# Designing a nanobody against a Rhodobacterales lysozyme inhibitor

The site on this lysozyme inhibitor from Rhodobacterales mixes hydrophobic side chains on strands with charged groups and small polar loop residues. A binder has to cover the greasy parts without leaving the polar ones short of partners. All structures and binding effects here are model predictions, not experimental findings.

The target, possibly one domain of the protein: MIRSVLICGLMLGAEAAQADIKSADVKMAEYICDRDVRLSVVYINSDGPEAFAVMQIEGRLVALETVRSGSGALYAEIGKNDTGYNWFTKGDEALLGHGNTEGTTILPGCHTAG

The starting nanobody: QVQLVETGGGLVQAGGSLRLSCAASGNISGVYETGWYRQAPGKQRELVAAITTKGFERYADSVQGRFTISRDNAKNAVYLQMNSLTPEDTAVYFCNAKKWIGPRLFDVESYWGQGTQVTVSS

Numbering is sequential along each chain, with no antibody scheme. Every replacement is made in the binder, on the best design so far, and target residues are labelled as such.

## CDR3 and neighbouring CDR1

Step 1. In the Leu105Ile variant, the interaction is predicted to be weakened. This CDR3 leucine rests against target Glu58, Ile106 and Leu107. Isoleucine loses Leu107, and the binder's Glu57 loses its backbone hydrogen bond to target Lys90. Branching nearer the backbone may fit less well, and leucine stays.

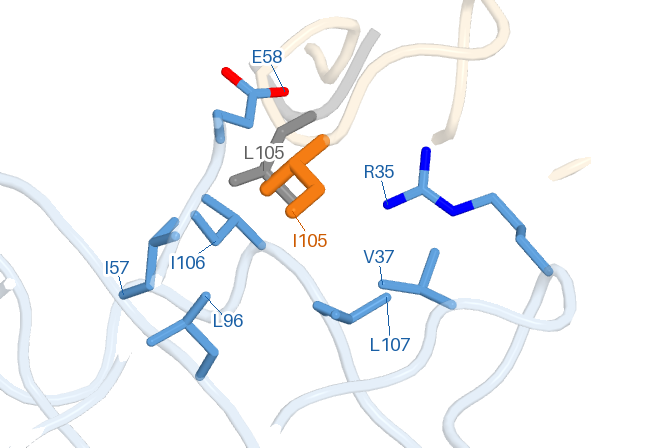
Leu105Ile near target Glu58, Ile106 and Leu107, with the old side chain gray, the new one orange and target residues blue. Each close-up shows one of several predicted models, with close polar atoms joined by dashes; only those that persist from model to model count as bonds in the text.

Step 2. Flagging Tyr32Phe, Lys98Leu and Trp100Gln together: probably tighter than the best design so far, by prediction. In CDR1, Phe32 gives up a hydrogen bond to the backbone of target Thr105 but still lies against that residue and Pro108. In CDR3, Leu98 covers target Thr104 and Thr105 as lysine did, without the charge. Gln100 keeps target Arg35 but releases Asp34 and Pro108. Shedding polar groups at 32 and 98 may make burial cheaper, though no single replacement can be credited. All three carry forward.

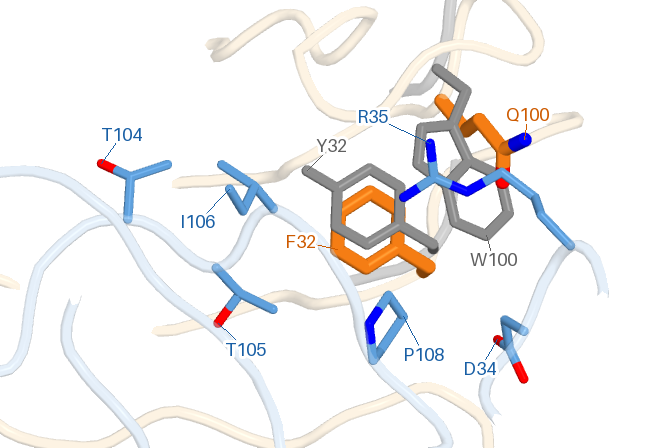
Tyr32Phe and Trp100Gln near target Asp34, Arg35, Thr105 and Pro108.

Step 3. Were the binder to take on Ile101Thr, the predicted result would be essentially no change in binding. Neither side chain at this CDR3 position makes lasting contact with the target, which probably explains the indifference. Isoleucine stays.

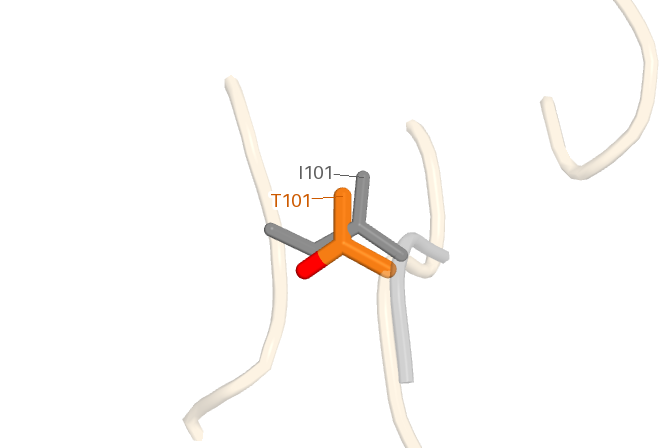
Ile101Thr, with no target residue near enough to draw.

Step 4. In the Leu98Ile variant, the modelled interaction is preserved. Both isomers cover target Thr104 and Thr105, so this spot seems to accept either shape. Leucine is retained.

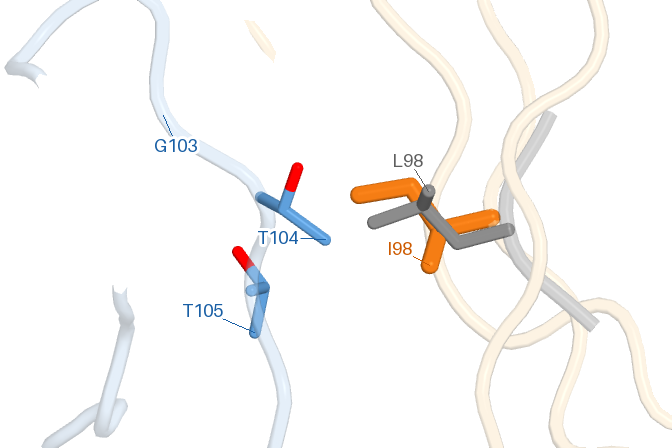
Leu98Ile beside target Gly103, Thr104 and Thr105.

Step 5. Flagging Gly102Asn: probably much looser, as the model no longer places the binder reliably. Gly102 only grazes target Arg35, so contacts explain little. CDR3 may need a backbone shape that glycine adopts most easily, and glycine stays.

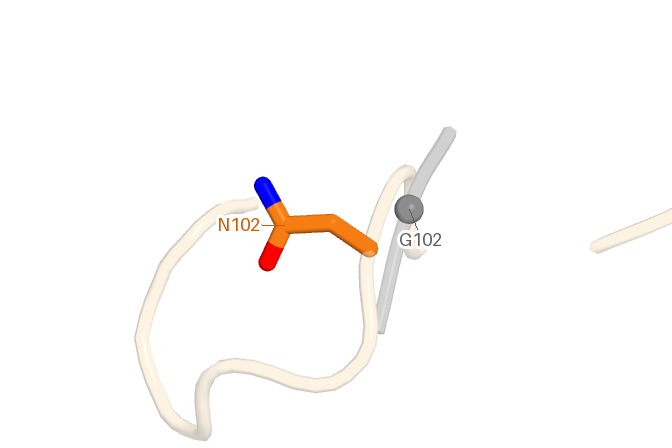
Gly102Asn, with no target residue within drawing range.

## Polar contacts from CDR2 and CDR1

Step 6. With Tyr59Asp, the predicted result is an improvement in binding. The CDR2 tyrosine hardly reaches target Glu102. Aspartate settles against target Gly70, forms a backbone-to-backbone hydrogen bond with it, and bonds to both the backbone and side chain of Ser71. The binder's Phe56 also gains target Ala94. A short hydrogen-bond acceptor appears well matched to this small polar loop, and Asp59 carries forward.

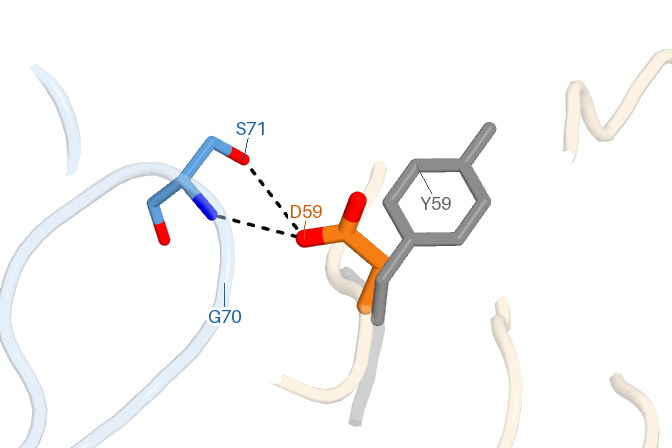
Tyr59Asp beside target Gly70 and Ser71.

Step 7. In the Glu33Gln variant, the computed interaction is greatly weakened. The CDR1 hydrogen bond to target Thr105 survives, and only the contact between framework Gln64 and target Gly70 disappears. That hardly accounts for the drop, so the charge itself may matter. Glutamate stays.

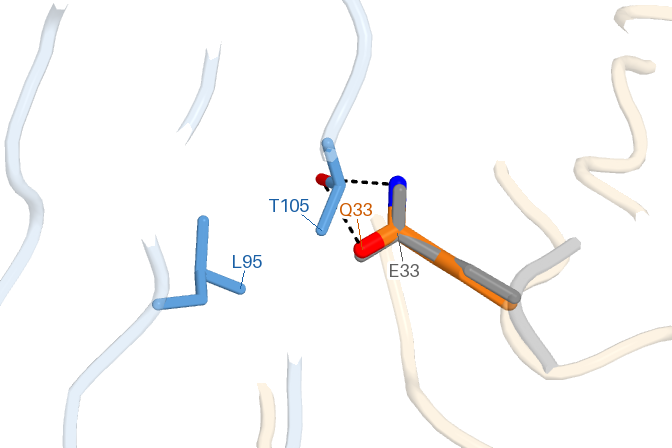
Glu33Gln near target Leu95 and Thr105.

## The hydrophobic end of CDR3 and surrounding loops

Step 8. Flagging Glu57Leu, Leu98Ile and Leu105Gly: predicted to be far looser than the best design so far. Leu57 in CDR2 keeps the backbone bond to target Lys90, and Ile98 is neutral when tried alone. Gly105 gains a backbone bond to target Arg35 but abandons Glu58, Leu96, Ile106 and Leu107. The binder's Phe106 leaves target Tyr85 and His98 for Ile57, Glu58 and Leu96, as though filling the vacancy. Losing the leucine is a plausible but unisolated cause, and the set is dropped.

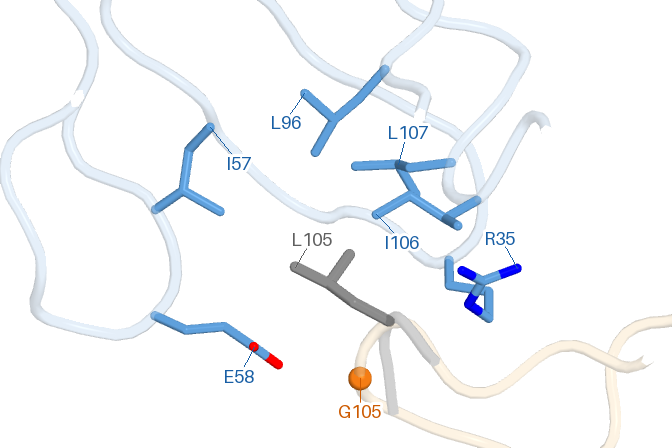
Leu105Gly near target Arg35, Glu58, Leu96, Ile106 and Leu107.

Step 9. Were the binder to take on Lys54Tyr, Gly102Ala and Arg104Lys, a loss of binding would be expected. Tyr54 in CDR2 trades a salt bridge with target Asp34 for contact and a hydrogen bond with Gly109. Ala102 sits clear of the target, and Lys104 loses the backbone bond to target Arg35. The binder's Leu105 and Phe106 also rearrange, giving up target Glu58, Leu107 and Tyr85 between them as they find new neighbours. Blame cannot be divided, and none is kept.

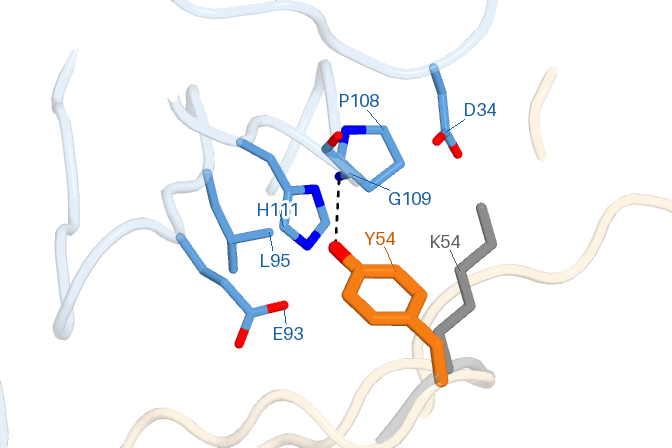
Lys54Tyr near target Asp34, Pro108 and Gly109.

Step 10. In the variant with Glu33Gln, Leu105Ile and Phe106Leu, the predicted interaction is sharply weakened. The binder shifts, and Gln33 touches target Pro108 instead of bonding to Thr105. Ile105 gains backbone bonds to target Arg35 and Glu58, and Leu106 keeps phenylalanine's partners, but the binder's Phe56 leaves target Phe88 and Lys90. The first two replacements each fare poorly alone, so Leu106 cannot be judged. All are discarded.

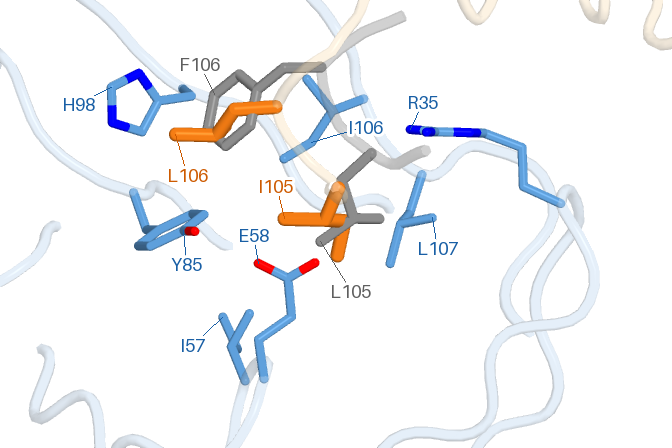
Leu105Ile and Phe106Leu near target Glu58, Tyr85, His98, Ile106 and Leu107.

Step 11. Flagging Phe32Tyr, Phe56Met and Leu105Phe: probably looser in the model. Tyr32 restores its bond to the backbone of target Thr105, Met56 loses target Lys90, and Phe105 swaps target Ile106 for Val37. The recovered hydrogen bond does not rescue the combination, which is set aside.

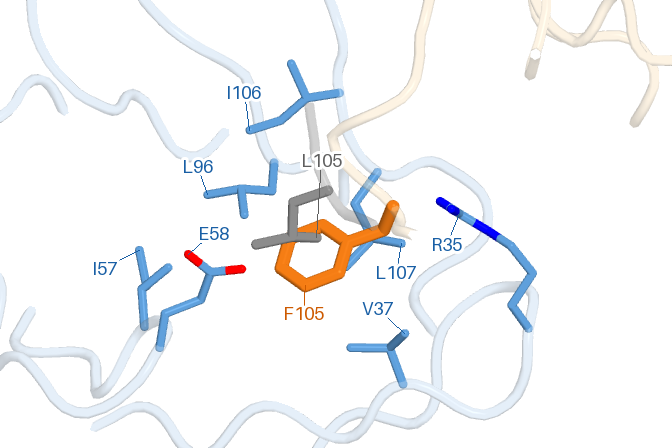
Leu105Phe near target Val37, Glu58, Leu96, Ile106 and Leu107.

Step 12. Were the binder to take on Asp59Tyr, Pro103Arg and Phe106Gly, the computed result would be a large loss of binding. Tyr59 keeps only a backbone bond to target Ser71, while Arg103 preserves the backbone bond to target Arg35. Gly106 leaves target Tyr85, His98 and Ile106 uncovered. Undoing step 6 and removing an aromatic ring probably both contribute, and nothing carries forward.

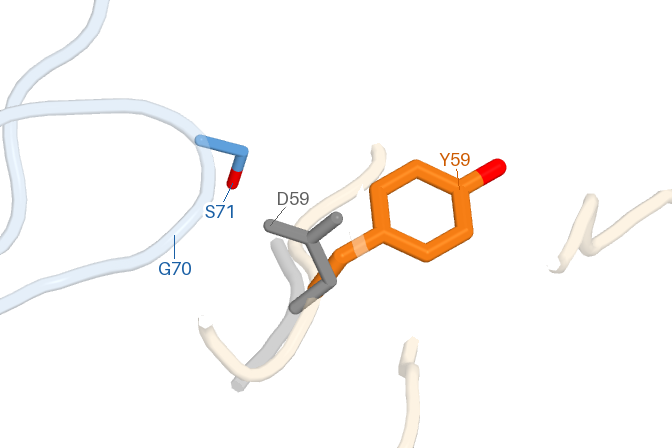
Asp59Tyr beside target Gly70 and Ser71.

## CDR1 and CDR2 against the strands

Step 13. In the Phe32Met variant, the modelled interaction is weakened. Methionine keeps target Pro108 but moves from Thr105 to Ile106, and the binder's Arg58 gains a bond to the backbone of target Glu102. A flat ring may cover the threonine and proline better than a flexible chain, so phenylalanine stays.

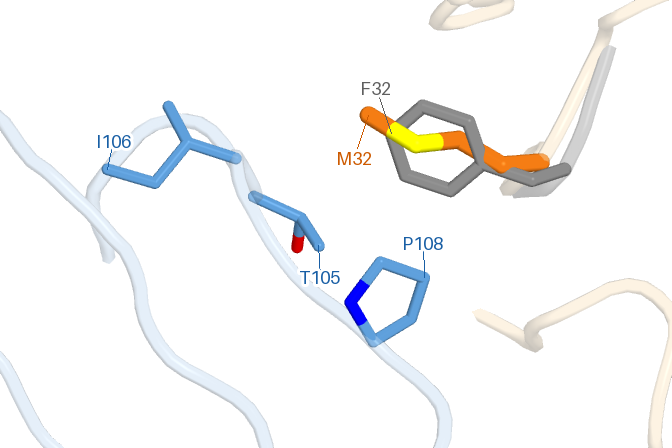
Phe32Met near target Thr105, Ile106 and Pro108.

Step 14. Flagging Phe56Ile: probably indistinguishable from the best design so far in predicted binding. The CDR2 ring spans target Phe88, Lys90, Glu93, Ala94 and Leu95. Isoleucine retains only Glu93 and Leu95, but the binder's Thr52 now reaches that leucine too, perhaps compensating. It is not adopted.

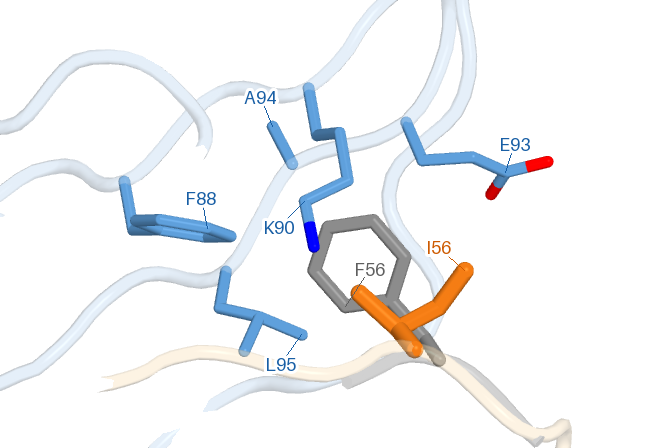
Phe56Ile near target Phe88, Lys90, Glu93, Ala94 and Leu95.

Step 15. Phe56Asn would bring a large predicted loss of binding. Asparagine leaves the patch and merely brushes target Gly109. The binder moves, breaking the hydrogen bonds from its Glu33 to target Thr105 and from its Glu57 to target Lys90. A small amide seems unable to hold this largely hydrophobic surface, and it is dropped.

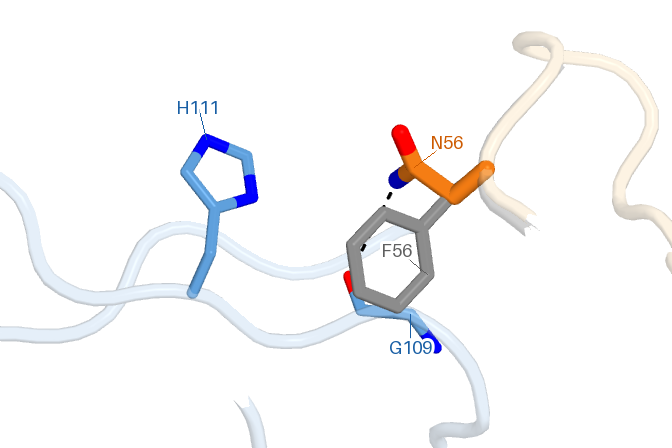
Phe56Asn near target Gly109 and His111, with the previous binder superimposed on the new pose.

Step 16. In the Phe56Leu variant, the interaction is predicted to be strengthened. Leucine loses target Ala94 but holds Phe88, Lys90, Glu93 and Leu95, and the binder's Thr52 again meets Leu95. It may combine the reach of phenylalanine with the room that isoleucine leaves for Thr52. Leu56 carries forward.

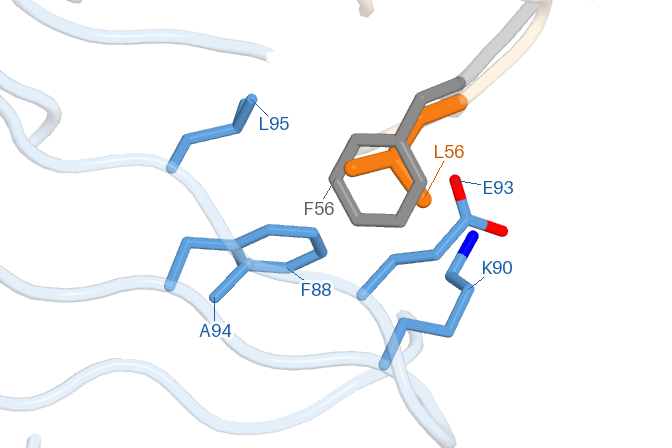
Phe56Leu near target Phe88, Lys90, Glu93, Ala94 and Leu95.

Step 17. Flagging Glu33Ser: probably far looser, according to the model. Serine loses the bond to target Thr105. Binder residues Thr34, Thr52 and Thr53 find new contacts, but Phe32 leaves target Thr105, Lys54 loses its salt bridge to target Asp34, and Leu56 leaves target Phe88. Taken with step 7, this suggests a need for the carboxylate, and glutamate stays.

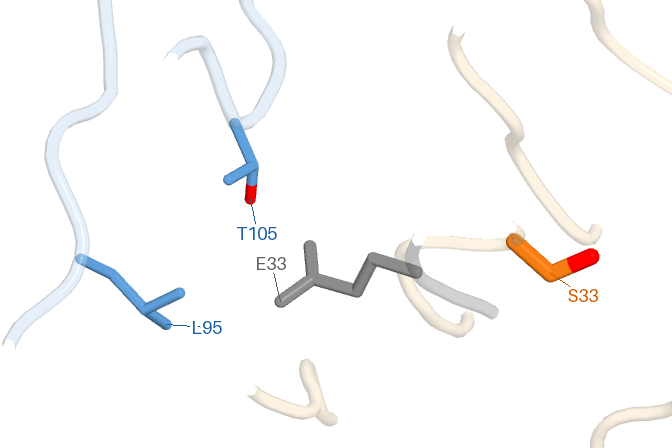
Glu33Ser near target Leu95 and Thr105.

## The whole interface

The best design overall comes from step 16 and carries Tyr32Phe, Phe56Leu, Tyr59Asp, Lys98Leu and Trp100Gln. It is predicted to bind far better than the starting nanobody, with a confidently modelled interface.

Its sequence: QVQLVETGGGLVQAGGSLRLSCAASGNISGVFETGWYRQAPGKQRELVAAITTKGLERDADSVQGRFTISRDNAKNAVYLQMNSLTPEDTAVYFCNALKQIGPRLFDVESYWGQGTQVTVSS

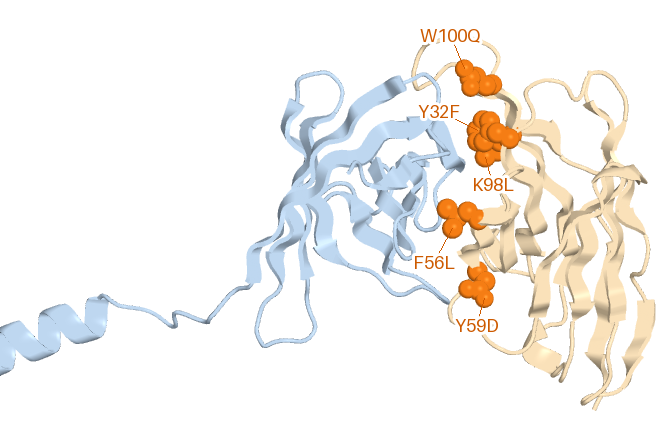
The final complex, with the target pale blue, the binder pale orange and side chains that differ from the start as orange spheres.

The predictions favor well-fitted hydrophobic side chains over the target's strands. These are Leu56 against target Phe88 and Leu95, Phe32 against target Thr105 and Pro108, and leucine or isoleucine at 98. Leu105 against target Leu107 and Phe106 against target Tyr85 and His98 also belong here, though the latter is changed only in combinations.

Among polar contacts, they favor Glu33 at target Thr105 and Asp59 at target Gly70 and Ser71. The best design also keeps the salt bridge from Lys54 to target Asp34 and backbone bonds from CDR3 to target Arg35. Position 101 tolerates threonine, while 102 does best as glycine. The replacements to avoid are glutamine or serine at 33, asparagine at 56 or 102, methionine at 32 and isoleucine at 105.